The target is an Rrf2 family transcriptional regulator from the Terrabacteria group, and the sequence used here may be a single domain of the protein. The site is mostly helical, with a strand and a loop at its margins, and it mixes nonpolar side chains with lysines and other polar groups. All structures and binding effects described here are computed, and none has been measured.

Target sequence: MKINKSVEQATYVLLILALQKKHTPLKSRVLSKTMGVSDSYLKKILMMLKHNELITASASKKVGYQLARPIDEISLKDVLYALELNHNQIEFNHLANNIFDDQDHVEESENKIINTLQAGLSSFYDELDELKLSDLLKDGAYQNGCIDWNAKG

The starting design is an 85-residue minibinder: DDFDDDVSDVNSLFSAIFKIMDKYDLDNMSDSDRSELLADMAQVVEDFQKAFGKSGKSGKSGRMSDKELAQAVEDMLDVLFDDLN

Modelled complex:
């Protein structure tokens, strides 16, 4: 599992959109300037967020991006999934069958390993799902937004 | 053995497109550069379509359908050219 700066940057995109006054759409250049990142890098983040339905383009694509759903319905797990950093499948090659003779014991032992790994993964994603991105914002700041990012930059 | 070998088809497509985007200065693209970028993207899409159709088998875990590929490409194009239309 890889967690990188894209998780942080995607989170900032979503928070900026949530704080935008009246939740009006923001253009990619406003987002990239606000975040201090290149437009090319930001567009890669936006492609993944749009494909995984955390943001939408407005009816006129030239007016910018908005959240696809309220920020209190988006979790850190949703961000990880949108960046394709989630791996819910555990692949096991069953190489122990080539090493050990007791196939019933091998199967039982491999199942214990697989089940333990699956439980650990499930717990990790459950913790991520408990943190809604609205938890990072003050009450009243995100219901209608409180910042005009267009004026700042 | 590489623990990163469970990367999805969607992630592979994004990776390929991101490599193409890195060949261009997206802030200063000519019409010729845009045409070349689109041609490069079309080649990646064609390659992924060939990979999906090679076996004739029913879908396997991690395989992209034609609909999923079309939606992913549409999302990429919408973002890539968001300030032209």
């Amino acid at each position: 599992m890889k967690i990188n700066k894209s998780v942080e940057q995607a989170t900032y995109v979503l928070l900026i959109l949530a704080l935008q006054k009246k939740h009006t759409p923001l253009k990619s250049r406003v987002l990239s300037k606000t975040m201090g990142v290149s437009d090319s890098y930001l567009k890669k983040i936006l492609m993944m967020l749009k494909h995984n339905e955390l943001i939408t383009a407005s009816a006129s694509k030239k007016v910018g991006y908005q959240l696809a759903r309220p920020i209190d319905e988006i979790s850190l797990k949703d961000v990880l999934y949108a960046l394709e950093l989630n791996h819910n499948q555990i692949e096991f090659n069953h190489l122990a069958n080539n090493i050990f003779d007791d196939q019933d014991h091998v199967e039982e032992s491999e199942n214990k390993i697989i089940n333990t790994l699956q439980a650990g993964l499930s717990s990790f994603y459950d913790e991520l799902d408990e943190l809604k991105l609205s938890d990072l914002l003050k009450d009243g700041a995100y219901q209608n937004g409180c910042i005009d990012w267009n004026a700042k930059g | 053995d590489d623990f990163d070998d469970d990367v999805s088809d969607v992630n592979s497509l994004f990776s390929a497109i991101f490599k193409i985007m890195d060949k261009y200065d997206l802030d200063n693209m000519s019409d010729s550069d845009r045409s070349e970028l689109l041609a490069d993207m079309a080649q990646v899409v064609e390659d992924f379509q060939k990979a999906f159709g090679k076996s004739g088998k029913s879908g396997k875990s991690g395989r992209m359908s034609d609909k999923e590929l079309a939606q992913a490409v549409e999302d990429m194009l919408d973002v890539l050219f968001d300030d032209l239309n």

At the outset, the binder's first helix lays Phe14, Phe18 and Met21 across target Lys44, Met47, Met48 and His51. Its third helix brings Met76, Val79 and Leu80 against Met47 and its neighbours, and the loop that follows reaches target Ser28, Arg29, Lys43 and Tyr65. Each step changes the running best, initially this design, and is compared with it. Replacements always refer to binder residues.

Step 1 is p.Asp83Tyr, and predicted binding is much weaker. Asp83, in the loop after the third helix, forms a salt bridge with target Arg29. Tyrosine gives that up to lie against target Arg29, Asp39 and Lys43, with a hydrogen bond to Asp39. Binder Asp78 and Asp82 also lose their salt bridges to target Lys61 and Lys43, and the backbone hydrogen bond to Lys43 moves from binder Leu80 to Val79. The ring's new contacts apparently cannot make up for the lost charge and the disturbance nearby.

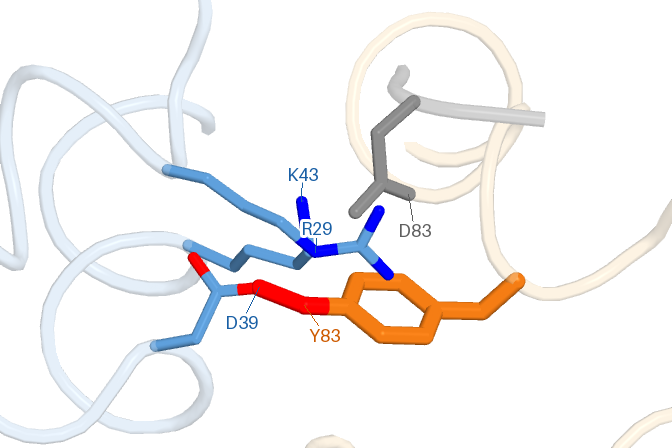
The site of p.Asp83Tyr with target Arg29, Asp39 and Lys43, the old binder laid onto the new pose; in close-ups the old side chain is gray, the new one orange and target residues blue. Only one of the repeated predictions is pictured each time, with dashes for its possible hydrogen bonds; a bond that most other predictions lack is treated as absent in the text.

With p.Asp82Glu in step 2, predicted affinity is about the same. Asp82, in the same loop, hydrogen bonds to target Ser28 and Tyr65, rests against Tyr65 and pairs with Lys43. The longer glutamate keeps the Ser28 and Tyr65 contacts and reaches the Ser28 backbone, but loses the Lys43 salt bridge. Binder Asp83 gains a salt bridge to target Lys27, while Asp78 loses its link to Lys61. The trades seem to cancel, and Asp82 stays.

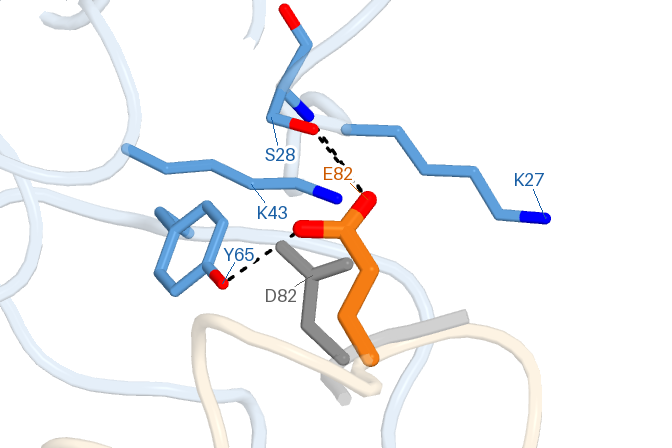
The p.Asp82Glu replacement beside target Lys27, Ser28, Lys43 and Tyr65.

Step 3, p.Phe14Leu, is predicted to bind far worse. From the first helix, Phe14 spans target Met47, Met48 and His51, whereas leucine reaches only Met48. Binder Ile17 picks up contact with Met47, and Asp75 loses its hydrogen bond to His51. Methionine and histidine both pack well against aromatic rings, so this patch probably needs the breadth of phenylalanine as well as its nonpolar character.

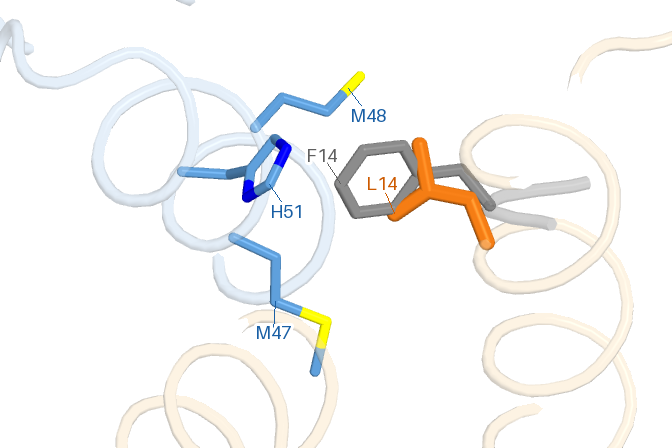
Target Met47, Met48 and His51 around p.Phe14Leu.

In step 4, p.Val79Ile makes the modelled interaction stronger. This third-helix position sits among target Leu46, Met47, Tyr65, Lys43 and Lys50, and isoleucine touches the same set as valine. Its extra carbon plausibly fills the space more fully while preserving the branch close to the backbone. Binder Val10 gains contact with target His51, and the prediction improves even though Asp75 loses its hydrogen bond to His51 and Asp78 its salt bridge to Lys50. This design becomes the running best.

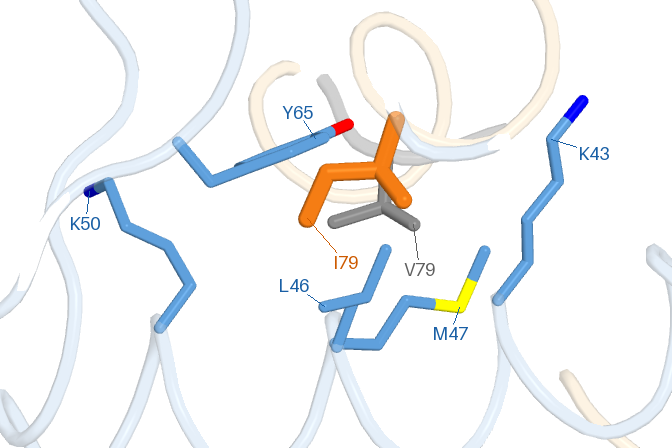
The p.Val79Ile replacement among target Lys43, Leu46, Met47, Lys50 and Tyr65.

Step 5 makes p.Leu80Val, and predicted affinity is lower. Both residues touch target Met47 and form a backbone hydrogen bond to Lys43, so the contacts do not explain the drop. Valine is shorter and less favourable in a helix, and either property could matter at this end of the third helix. Leu80 is retained.

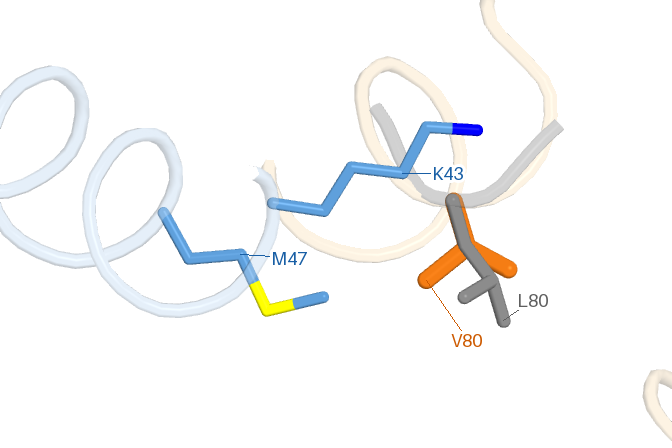
A view of p.Leu80Val with target Lys43 and Met47.

For p.Asp6Leu/p.Leu26Ile in step 6, predicted binding is essentially unchanged. Both positions lie in loops. Binder residue 6 has no lasting target contact as either aspartate or leucine, and isoleucine at 26 rests on target Ser40 just as leucine does. With the interface so little altered, neither replacement is carried forward.

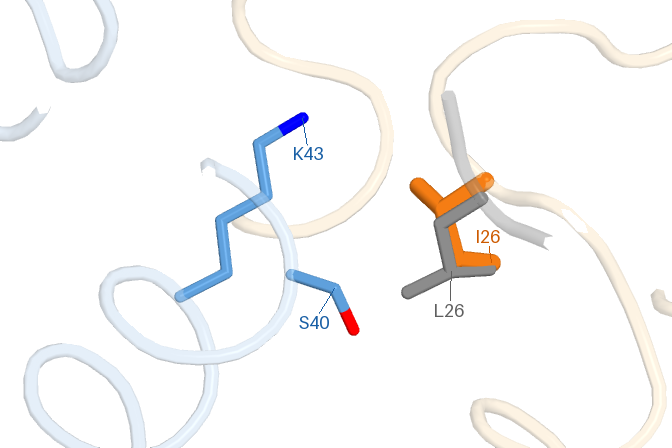
The p.Leu26Ile replacement near target Ser40 and Lys43.

Step 7 combines p.Asp6Gly/p.Ile79Leu and is predicted to bind much worse. The variant cannot be placed reliably on the target, so its contacts are unknown. Asp6 has no stable partner in the running best, while Ile79 is surrounded by target Lys43, Leu46, Met47, Lys50 and Tyr65. Leucine branches farther from the backbone and may fit there poorly, but glycine also makes a loop more flexible, and the effects cannot be separated.

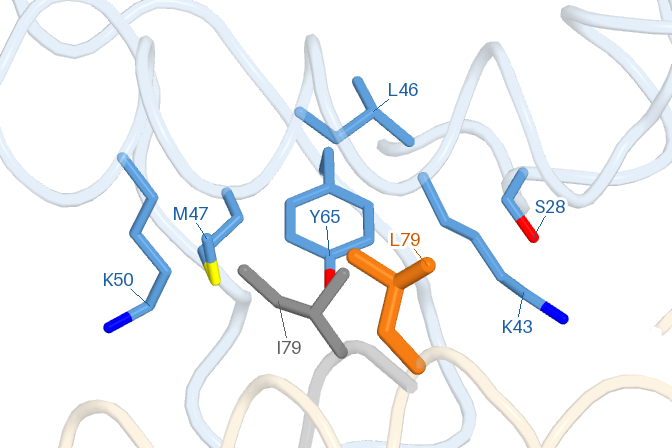
Target Ser28, Lys43, Leu46, Met47, Lys50 and Tyr65 around p.Ile79Leu.

The modelled interaction gets far weaker with p.Phe14Ile/p.Ile79Phe in step 8. No dependable binding arrangement emerges. The pair removes the ring that now covers target Met47, Met48, His51 and Glu84, and puts a ring into the space by Leu46 and Tyr65. Too little bulk at 14 would agree with step 3, and too much at 79 is also plausible, though neither can be blamed alone.

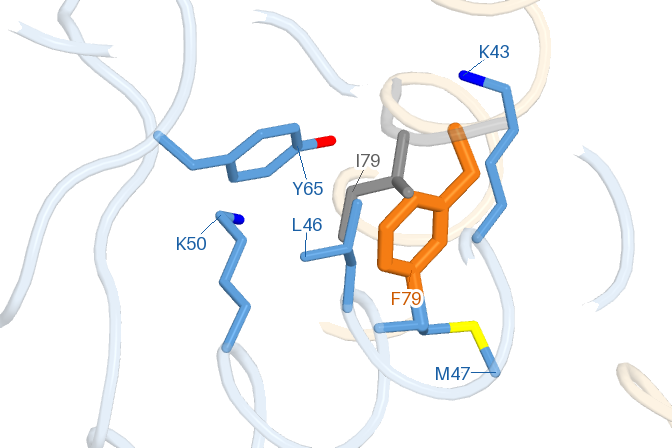
The p.Ile79Phe replacement with target Lys43, Leu46, Met47, Lys50 and Tyr65.

In step 9, p.Met21Tyr/p.Leu26Glu gives much lower predicted affinity. In the running best, binder Met21 lies against target Lys44 and Met47, and Leu26 against Ser40. The variant's position is too uncertain to read new contacts. Tyrosine may be too rigid to substitute for methionine, and glutamate may bring unwelcome charge near target Asp39; either or both could be responsible.

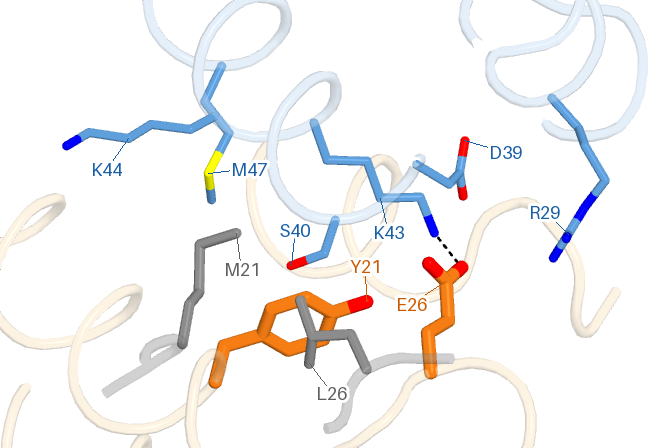
The pair p.Met21Tyr/p.Leu26Glu with target Arg29, Asp39, Ser40, Lys43, Lys44 and Met47.

Step 10 introduces p.Leu26Ala/p.Leu80Asn, and predicted binding is far weaker. Here too the placement is unreliable. Alanine shortens the side chain that meets target Ser40, while asparagine puts a polar amide where leucine meets Met47. Loss of nonpolar packing is a reasonable explanation, with each position's share unknown.

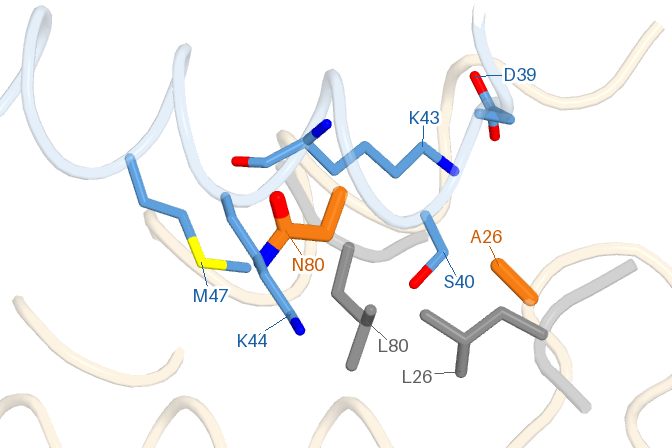
The pair p.Leu26Ala/p.Leu80Asn, with the variant laid onto the earlier design's pose, beside target Asp39, Ser40, Lys43, Lys44 and Met47.

Step 11, p.Asn85Tyr, leaves predicted affinity about level. Asn85 ends the binder chain and makes no consistent contact, and tyrosine only grazes target Lys62. A ring at a free chain end probably buries too little surface to help, and the running best stands.

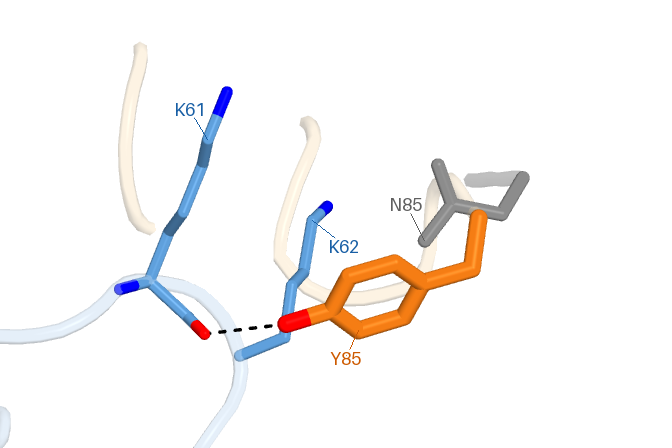
The p.Asn85Tyr replacement near target Lys61 and Lys62.

With p.Ala72Leu/p.Asn85Asp in step 12, the design is predicted to bind better. On the third helix, Ala72 scarcely reaches target His51, whereas leucine packs against it. At the chain end, Asp85 gains a backbone hydrogen bond to target Lys62, and its negative charge should suit this lysine-rich edge. Either change could account for the gain, and both enter the running best.

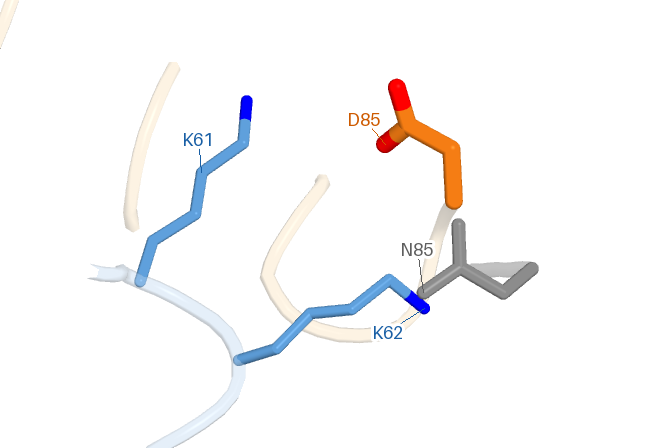
Target Lys61 and Lys62 beside p.Asn85Asp.

Step 13 is p.Val10Ile, and the modelled interaction is much as before. Valine and isoleucine at this first-helix position both just brush target His51. The added carbon makes no new contact, so Val10 remains.

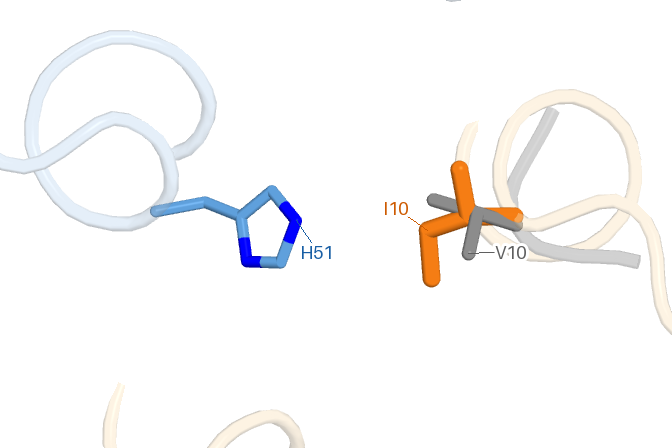
A view of p.Val10Ile and target His51.

Predicted binding is weaker with p.Leu72His in step 14. Leucine's packing on target His51 shrinks to a glancing touch, and binder Asp75 stops packing against target Lys50. This supports a role for Leu72: a sizeable aliphatic side chain seems to meet His51 better than a polar ring. It does not show whether Asp85 also helps, and both are kept.

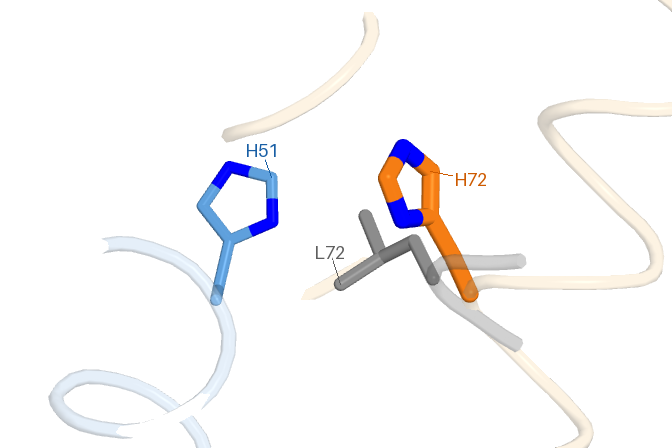
The p.Leu72His replacement opposite target His51.

Step 15 restores valine through p.Ile79Val, and predicted affinity is lower. The side chain still touches target Lys43, Leu46, Met47, Lys50 and Tyr65, but binder Asp75 again loses its packing on Lys50. The result mirrors step 4 in a different background, strengthening the inference that isoleucine fills this space better. Ile79 stays.

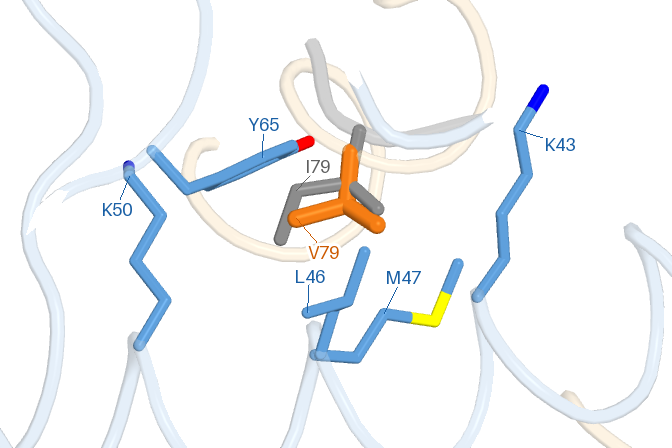
Target Lys43, Leu46, Met47, Lys50 and Tyr65 surrounding p.Ile79Val.

In step 16, p.Ile17Val/p.Gly56Ala is predicted to bind about equally well. Ile17, in the first helix, has no persistent target contact, and valine there makes only a faint one with target Met47. Loop position 56 stays clear of the target in both forms. The pair is not adopted.

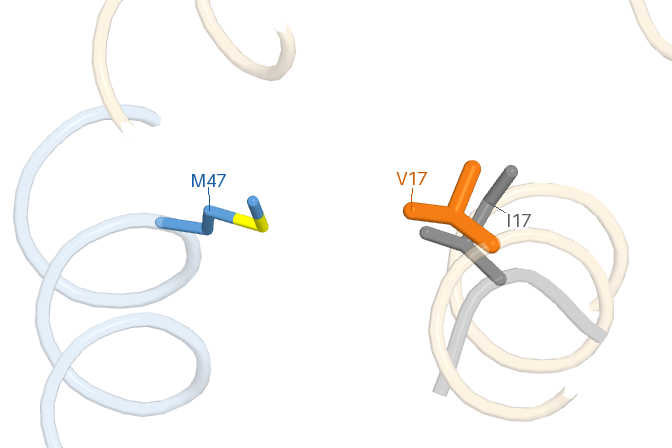
The p.Ile17Val replacement near target Met47.

Step 17, p.Ser15Gln/p.Lys57Ala, brings no real change in predicted binding. Neither first-helix position 15 nor loop position 57 engages the target steadily, before or after. That probably explains why a longer polar side chain and a lost charge pass unnoticed, and the running best is unaltered.

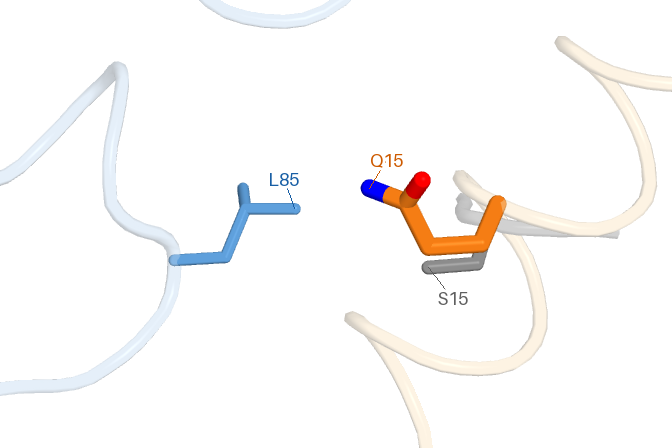
The binder replacement p.Ser15Gln with target Leu85.

With p.Asp22Gln/p.Leu80Trp in step 18, the modelled interaction gets much weaker. The variant has no trustworthy placement. Glutamine removes the charge that pairs the first helix with target Lys44, and tryptophan puts a large ring where leucine meets Met47 and Lys43. A lost salt bridge and crowding are both possible causes, and this pair cannot distinguish them.

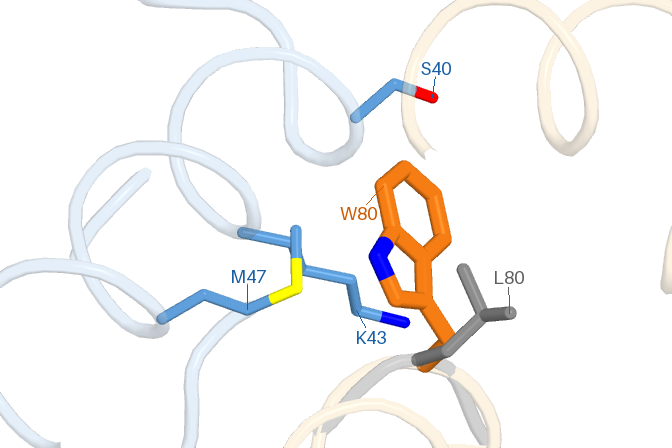
Target Ser40, Lys43 and Met47 around p.Leu80Trp.

Step 19 makes p.Leu84Val, and predicted affinity is about the same. Binder Leu84, in the terminal loop, only skims target Lys62, and the shorter valine loses even that touch. The contact seems to be worth little, and the replacement is not kept.

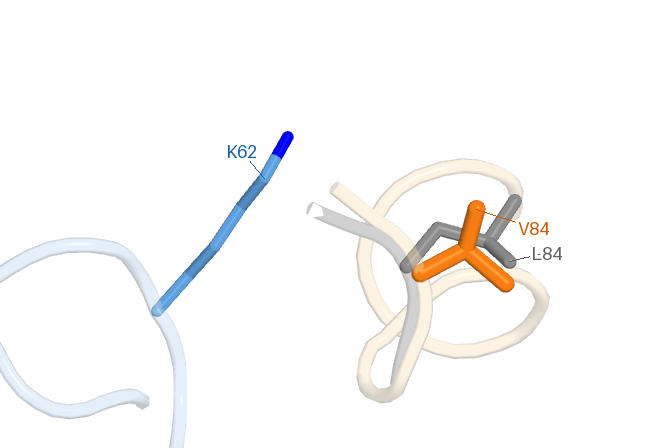
The p.Leu84Val replacement beside target Lys62.

The best design overall is the one from step 12, which differs from the start by p.Ala72Leu/p.Val79Ile/p.Asn85Asp. It is predicted to bind better than the starting design, and its interface is modelled with confidence.

Its sequence is: DDFDDDVSDVNSLFSAIFKIMDKYDLDNMSDSDRSELLADMAQVVEDFQKAFGKSGKSGKSGRMSDKELAQLVEDMLDILFDDLD

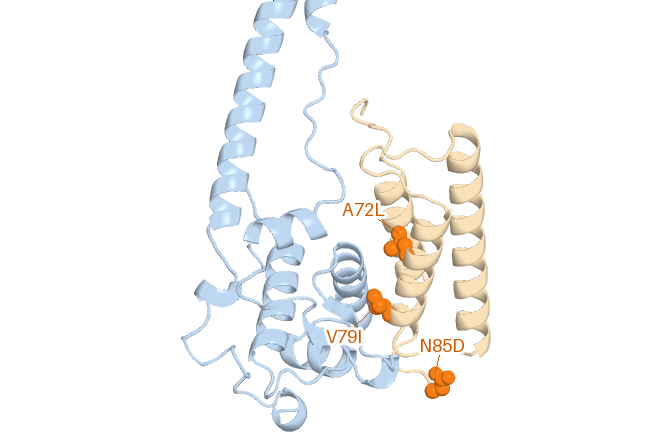
The whole final complex, with the target pale blue, the binder pale orange and the side chains that differ from the start as orange spheres.

For this target, the predictions favor closely fitted nonpolar packing around Met47. On the binder, that means a broad aromatic ring at 14 across target Met47, Met48 and His51, and isoleucine at 79 against Leu46, Tyr65 and the flanking lysines. Leucine is preferred to valine at 80, beside Met47, and to histidine at 72, beside His51. Binder Phe18, Met21 and Met76 complete this surface, though none is tested alone, and either leucine or isoleucine appears to serve at 26.

Around that centre, the predictions favor acidic binder residues facing the target's basic rim. Asp83 opposite Arg29 has the clearest support, and either aspartate or glutamate suits position 82 by Ser28 and Tyr65. Binder Asp22 and Asp75 pair with target Lys44 and Lys50, and Asp85 reaches Lys62 through a backbone hydrogen bond, but their individual worth is unresolved.

The changes to avoid are shrinking the side chains at 14, 79 or 80, putting histidine at 72, and trading the charge at 83 for tyrosine. Leucine or phenylalanine at 79, asparagine or tryptophan at 80, tyrosine at 21, glutamine at 22, and alanine or glutamate at 26 deserve caution, although each appears only in a pair. The replacements tried at 10, 15, 17, 56, 57 and 84 make little difference to predicted binding, so the predictions favor attention to side-chain shape where the binder already presses against the target.